Researcher: The binder covers a surface of strands, loops and helices on a universal stress protein from Chloroflexota.

The target sequence is: MYDTILVPLDGSELAKAIIPHVKAMAAGHQAEVILLHVLPATGVVPDVAAKERQEAEEELSEVEDELIKDGVKARKAIRHGADPAAEIVDYADVNDIDLIAMSTHGRSGVGRWVWGSVASRVLRGTSAPILLIRSPGAPVSVG

The starting minibinder is: MSEEERRMRIIAYDIVYVILEVSREPGGIVAIDLIHRYPDGTYVFRATTEDGEEFEITIKRIN

Modelled complex:
């Protein structure tokens, strides 16, 4: 039984593509969805940092509103760090996350079945269960 | 988490990752999540199809 589901988002369409499945799972478990965006640890260029934060807030708010509209409890979180995987792992540990949802994304579509670097490091860095969802953009090898 | 527990976790997730990635037929598996982890290192996963059917995948060490 899952009470909290962590969904890391990075602004990509691949990360957002898993939201429909996360929504269905959260509804079935009456779980809260936590939408996490990790921004770079860059405070050197204030204008760029402010724009990046605003874009992240907008993305998270759009997804959050969609979930709440469909009756799913949701909230957002923003973290800053040079290593997204480390921030995800730390967040999951500190907040007692029950499930981390991640899309399967082969490395840049080169036709190899490998974990993405962030996903691999999250897998190795936490004991939390992982929900794997096949991304529509996953590599397809034919003939 | 102990080194042995981490090794078993990696093996179990590697296996189901491959299953998910090769399931490309319409109506195939689109998601896999962990149902239970036993002290003996056995992993039980749920595989969910595009149409919402659910299957169980058990990975058990048989030394």
């Amino acid at each position: 039984m899952y009470d909290t589901i962590l969904v890391p988002l990075d602004g990509s369409e691949l990360a957002k593509a898993i939201i429909p499945h996360v929504k269905a799972m959260a509804a079935g478990h009456q779980a809260e969805v936590i939408l996490l965006h990790v921004l770079p640890a860059t405070g050197v260029v204030p204008d760029v940092a402010a724009k990046e934060r605003q874009e992240a807030e907008e993305e998270l708010s759009e997804v959050e509103d969609e979930l709440i509209k469909d009756g799913v409890k949701a909230r957002k979180a923003i973290r800053h760090g040079a290593d997204p995987a480390a921030e995800i792992v730390d967040y999951a540990d500190v907040n007692d996350i029950d499930l981390i949802a991640m899309s399967t994304h082969g490395r840049s579509g080169v036709g190899r079945w490998v974990w993405g670097s962030v996903a691999s490091r999250v897998l190795r860095g936490t004991s939390a269960p992982i929900l794997l969802i096949r991304s529509p953009g996953a590599p397809v090898s034919v003939g | 988490m102990s080194e042995e527990e981490r090794r078993m976790r990696i093996i179990a997730y590697d296996i189901v990752y491959v299953i998910l990635e090769v399931s490309r037929e319409p109506g195939g598996i689109v998601a896999i999540d962990l149902i239970h982890r036993y002290p003996d290192g056995t992993y039980v996963f749920r595989a969910t199809t595009e149409d919402g059917e659910e299957f169980e995948i058990t990975i058990k060490r048989i030394n």

How do they meet?

Modeller: The binder's first helix lies across the target's Trp113, Trp115, Leu123 and Leu132, while its first strand pairs with the target strand running from Ile130 to Arg134. All structures and outcomes here are computed, not measured.

Researcher: What happens when the binder takes Val22 to Thr, Asp33 to Thr and Glu53 to Asp?

Modeller: This mutant is predicted to bind more weakly. Position 22, in the helix, loses the target's Trp113. On the strand, Thr33 gains a hydrogen bond to the target's Ile130 backbone but gives up Tyr2 and Met25. Position 53 stays off the interface. No single change can be blamed.

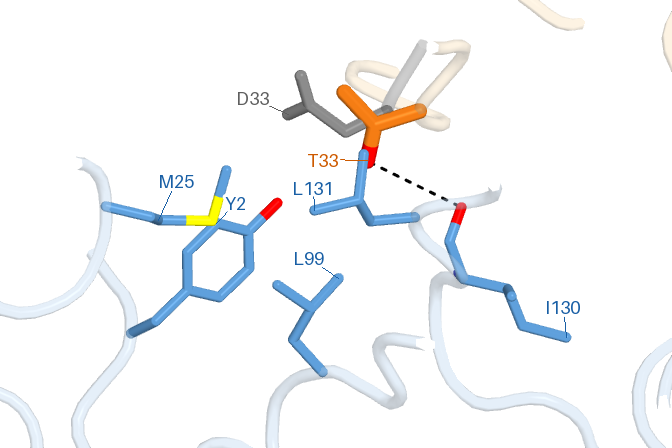
Asp33 to Thr near the target's Tyr2, Met25 and Ile130, with the old side chain gray, the new one orange and target residues blue. Each close-up shows one of several predicted models, with close polar atoms joined by dashes; the discussion ignores those that don't recur across predictions.

Researcher: And Tyr17 to Ile, in the helix?

Modeller: That is predicted to be advantageous, and it enters the parent sequence, the best design so far. Tyrosine touches the target's Thr104, Trp115 and Leu132 and hydrogen-bonds to the Val114 backbone. Isoleucine forgoes that bond and sits against Trp113, Trp115 and Leu132. A compact hydrophobic group may fit this greasy patch better.

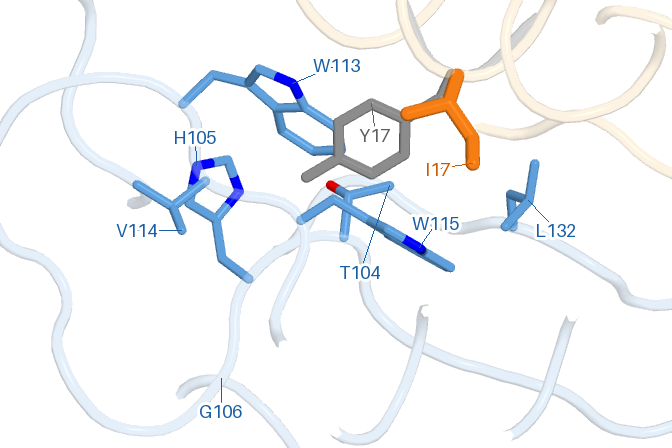
Tyr17 to Ile among the target's Trp113, Trp115 and Leu132.

Researcher: What about Arg6 to Tyr, Asp33 to Tyr and Leu34 to Ile?

Modeller: Predicted binding is much weaker. Both tyrosines keep their predecessors' contacts, but Ile34 loses a backbone hydrogen bond to the target's Tyr2, and the binder's Ile17 leaves the target's Trp115. These modest losses don't fully explain the drop.

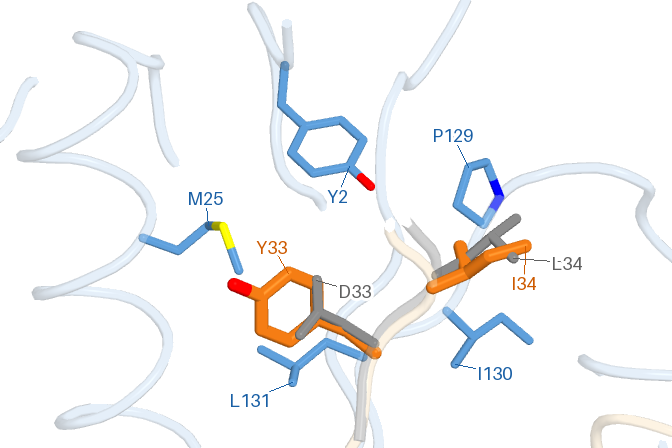
Asp33 to Tyr and Leu34 to Ile beside the target's Tyr2, Met25 and Pro129.

Researcher: How does Leu34 to Pro fare alone?

Modeller: It is predicted to be severely damaging. Leucine rests on the target's Pro129 and bonds through its backbone to Tyr2, whereas the mutant cannot be placed reliably. Proline restricts the backbone, which might disturb the strand in this sequence.

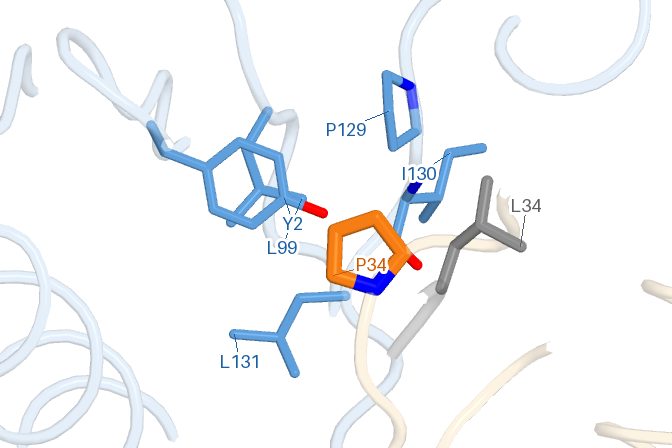
Leu34 to Pro, overlaid on the parent's pose, near the target's Tyr2 and Pro129.

Researcher: Take Glu21 to Ser, Arg24 to Ala and Ile29 to Val.

Modeller: The mutant is predicted to bind far more weakly. Position 21, in the helix, loses the target's Trp113. In the following loop, Ala24 removes a positive charge near the target's Arg134 but also the packing against it, and Val29 lacks isoleucine's backbone bond to that arginine. The lost contacts may outweigh any relief from repulsion.

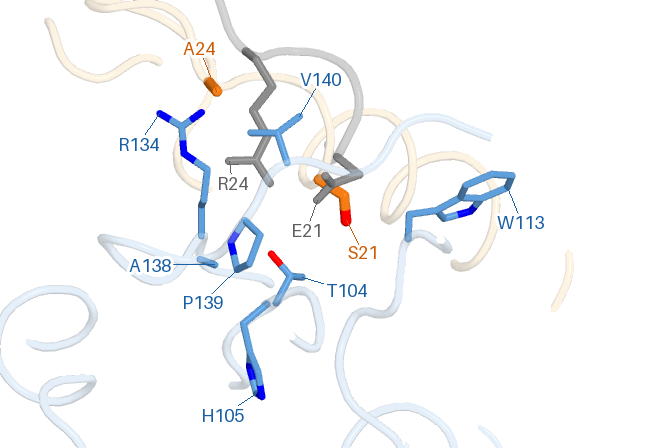
Arg24 to Ala and Glu21 to Ser near the target's Trp113, Arg134 and Val140.

Researcher: Suppose we combine Glu21 to Leu, Asp33 to Val and Leu34 to Pro?

Modeller: Together they are predicted to bind more tightly, and all three join the parent sequence. Leu21 keeps the target's Trp113 and adds Thr104. Val33 covers the target's Met25 and Leu131 as aspartate does, but without a charge, which plausibly suits these nonpolar neighbours. Pro34 retains leucine's contacts, so its effect evidently depends on the accompanying changes.

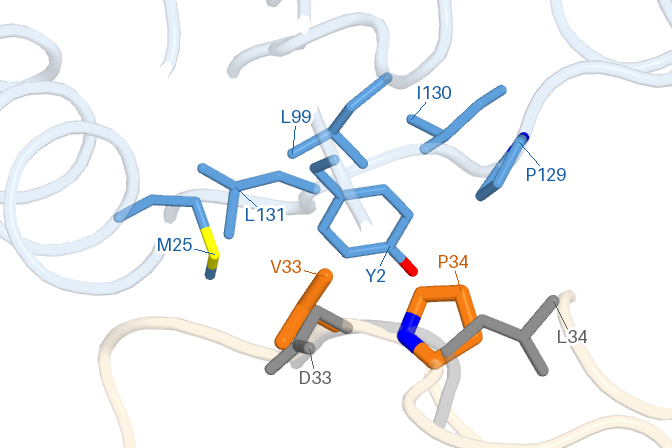
Asp33 to Val and Leu34 to Pro by the target's Tyr2, Met25, Pro129 and Leu131.

Researcher: What of Ile10 to Leu, Leu21 to Glu and Ile29 to Ala?

Modeller: The combination is predicted to be highly damaging, and no trustworthy complex emerges. In the parent, Ile10 lies on the target's Leu123 and Arg124, Leu21 lies on Thr104 and Trp113, and Ile29 only grazes Arg134. Restoring a charge beside the tryptophan may contribute, though earlier designs dock with Glu21.

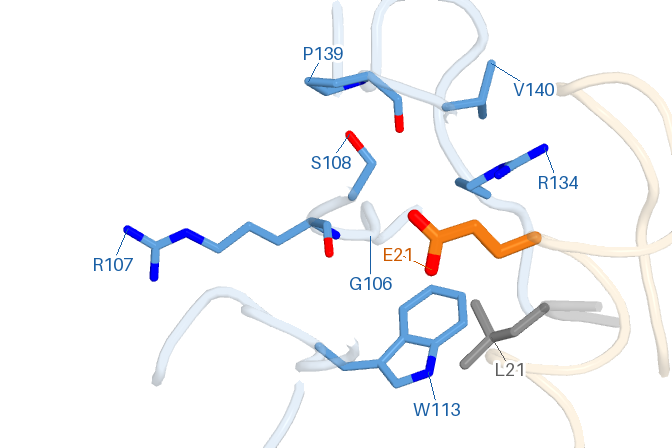
Leu21 to Glu near the target's Trp113 and Arg134.

Researcher: And the reversal, Ile17 to Tyr?

Modeller: Weaker binding is predicted. Tyrosine keeps the target's Trp115, reaches Thr104 and hydrogen-bonds to the His105 backbone, but loses Leu132. Isoleucine thus leads in both backgrounds, suggesting that fit matters more here than an extra hydrogen bond.

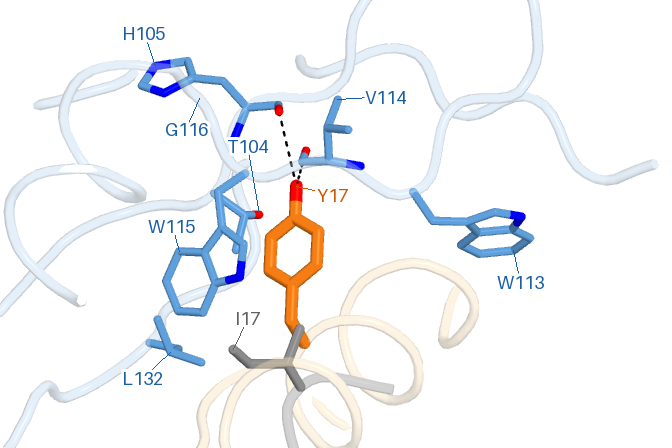
Ile17 to Tyr with the target's Thr104, His105, Trp115 and Leu132.

Researcher: What does Asp40 to Asn do?

Modeller: It is predicted to be damaging. Neither residue at this loop position touches the target consistently, so the contacts offer no explanation.

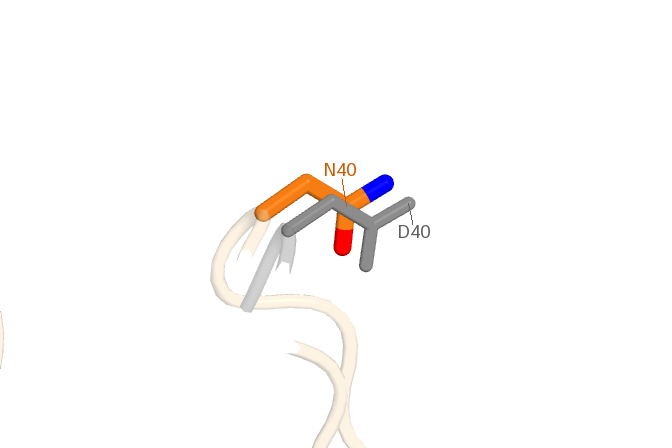
Asp40 to Asn, with no target residue close enough to draw.

Researcher: How about Val22 to Thr with Pro26 to Glu?

Modeller: This pair is predicted to bind more tightly, and both pass into the parent sequence. Neither position has a lasting target contact before or after. However, the backbones of the binder's Leu20, Arg24 and Ile29 gain hydrogen bonds to the target's Arg134. The changes may help the end of the helix and its loop settle around that arginine.

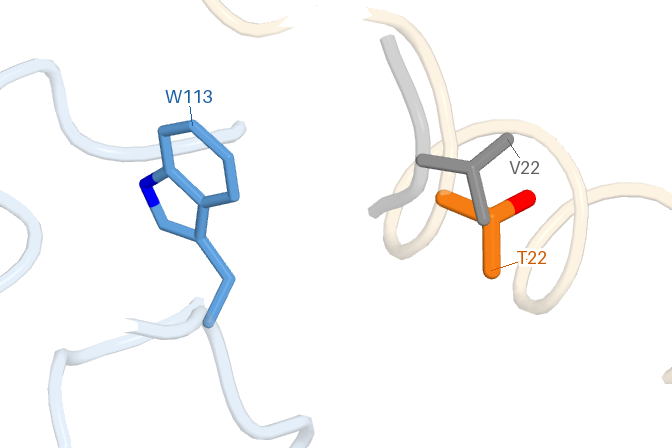
Val22 to Thr near the target's Trp113.

Researcher: What follows from Tyr13 to Arg?

Modeller: The mutant is predicted to bind much more weakly. This helix tyrosine lies against the target's Leu123, Ile130 and Leu132 and bonds to the Ile130 backbone. Arginine keeps the packing on Ile130 and bonds instead to the backbone of Leu123, Thr126 and Ala128. The binder's Arg9 already uses those sites and loses its bond to Leu123, so competition may compound the loss of the ring.

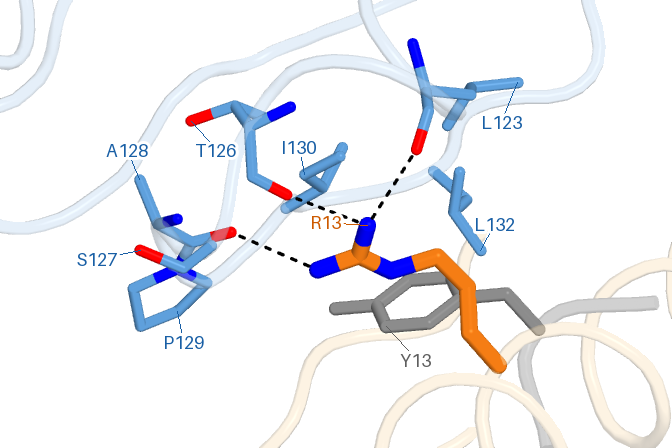
Tyr13 to Arg among the target's Leu123, Thr126, Ala128, Ile130 and Leu132.

Researcher: Consider Tyr13 to Glu, Ile17 to Phe and Leu21 to Asn.

Modeller: These are predicted to be very damaging, leaving the binder's position uncertain. The original residues line one helix face and cover the target from Leu123 and Leu132 across to Trp113 and Trp115. Two polar replacements and a bulkier ring probably spoil that hydrophobic fit.

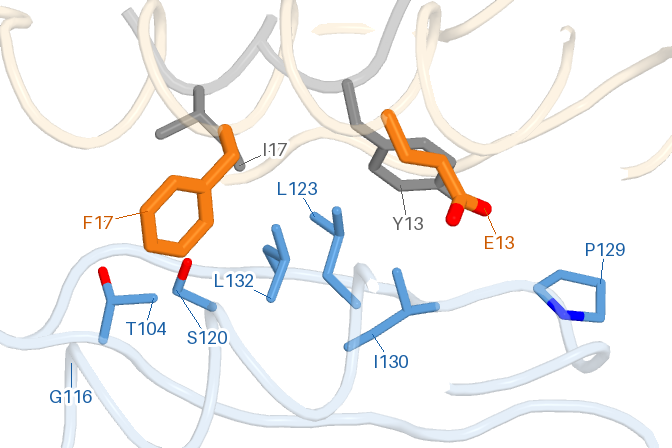
Ile17 to Phe and Tyr13 to Glu near the target's Leu123, Ile130 and Leu132.

Researcher: And Ser23 to Gln, Ile32 to Met and Pro34 to Leu?

Modeller: Binding is predicted to be far weaker. Each position keeps its contacts, including the strand pairing between position 32 and the target's Leu132. Yet the binder's Leu20 and Ile29 lose their backbone bonds to the target's Arg134, which may account for part of the decline.

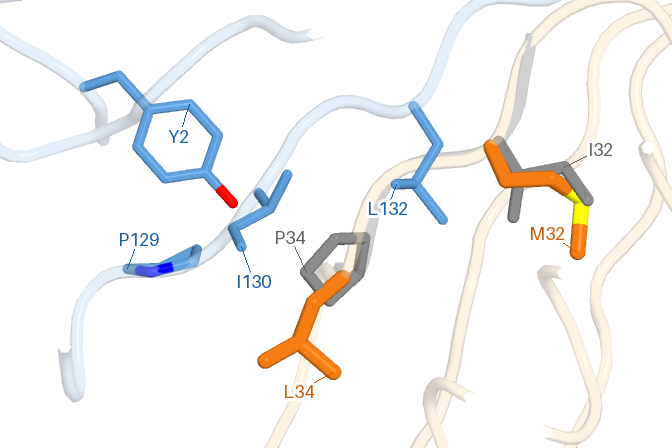
Ile32 to Met and Pro34 to Leu beside the target's Tyr2, Pro129 and Leu132.

Researcher: What about Leu21 to Val?

Modeller: It is predicted to bind more weakly. Leucine spans the target's Trp113, Val114 and Trp115. Valine reaches only Trp113, though it gains a backbone bond there, and the binder's Leu20 loses its bond to the target's Arg134. Valine seems too short for this patch.

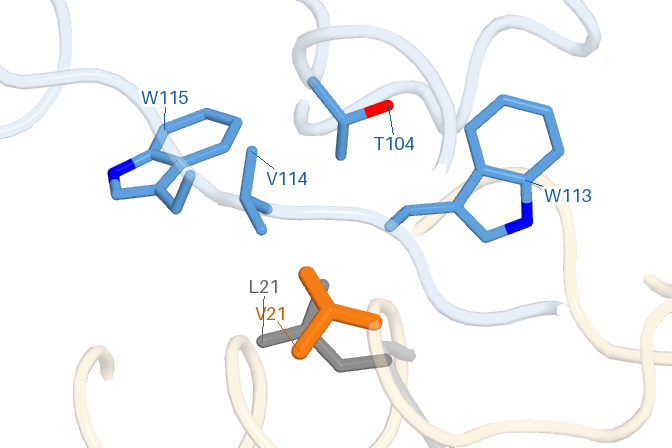
Leu21 to Val by the target's Trp113, Val114 and Trp115.

Researcher: How do Arg9 to Asn and Glu25 to Trp fare?

Modeller: They are predicted to be strongly damaging, with no dependable docking arrangement. The parent's Arg9 reaches from the helix to the target's backbone at Leu123, Thr126, Ser127 and Ala128, while its loop residue Glu25 touches Trp113. Asparagine is probably too short to replace arginine, but the bulky tryptophan could also be responsible.

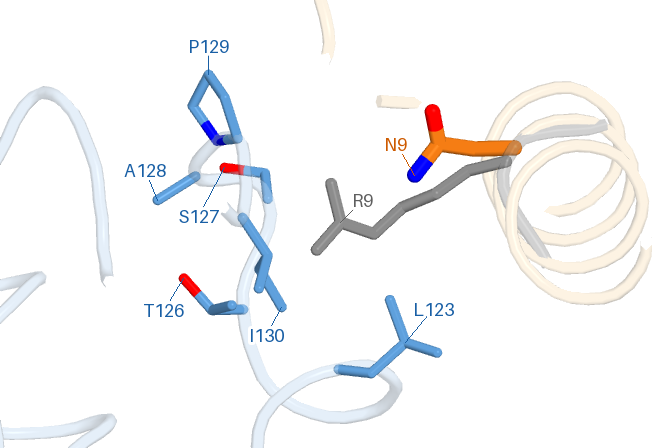
Arg9 to Asn, overlaid on the parent's pose, near the target's Leu123, Thr126, Ser127 and Ala128.

Researcher: And Arg6 to Gln, Arg9 to Tyr and Val30 to Leu?

Modeller: Much weaker binding is predicted. Gln6 loses arginine's bonds to the target's Arg124 and Thr126 backbone. Tyr9 keeps those to Thr126 and Ala128 but drops Leu123 and Ser127. Leu30 preserves the strand pairing but leaves the target's His21. Arginine's long reach and multiple donors seem suited to these backbone oxygens, although no change is isolated.

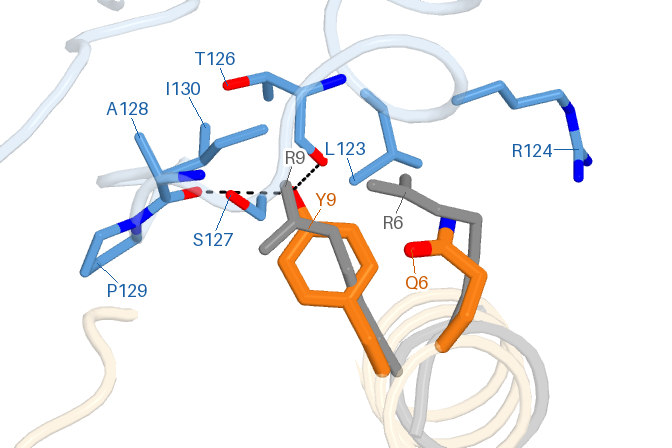
Arg9 to Tyr and Arg6 to Gln along the target's Leu123, Arg124, Thr126 and Ala128.

Researcher: Which design is best overall?

Modeller: The one carrying Tyr17 to Ile, Glu21 to Leu, Val22 to Thr, Pro26 to Glu, Asp33 to Val and Leu34 to Pro. It is predicted to bind far more tightly than the start, with a confidently modelled interface.

Its sequence is: MSEEERRMRIIAYDIVIVILLTSREEGGIVAIVPIHRYPDGTYVFRATTEDGEEFEITIKRIN

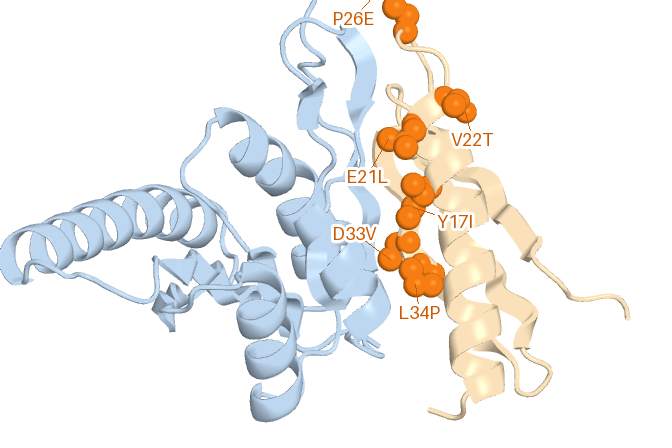
The final complex, with the target pale blue, the binder pale orange and side chains that differ from the start as orange spheres.

Researcher: So what does this target want from a binder?

Modeller: The predictions favor a helix presenting aromatic Tyr13, compact Ile17 and longer Leu21 to the target's hydrophobic surface, from Leu123 and Leu132 to Trp113 and Trp115. Single changes support each choice. Combined changes suggest keeping the binder's Arg6 and Arg9 for the target backbone from Leu123 to Ala128, and a loop whose backbone engages the target's Arg134. The favored strand pairs through Val30 and Ile32, with nonpolar Val33 against the target's Met25 and Leu131.

The predictions argue against charge at binder position 13, large rings at 17, short or polar side chains at 21, and Asp40 to Asn. They support Pro34 only in combination, since alone it is predicted to be severely damaging.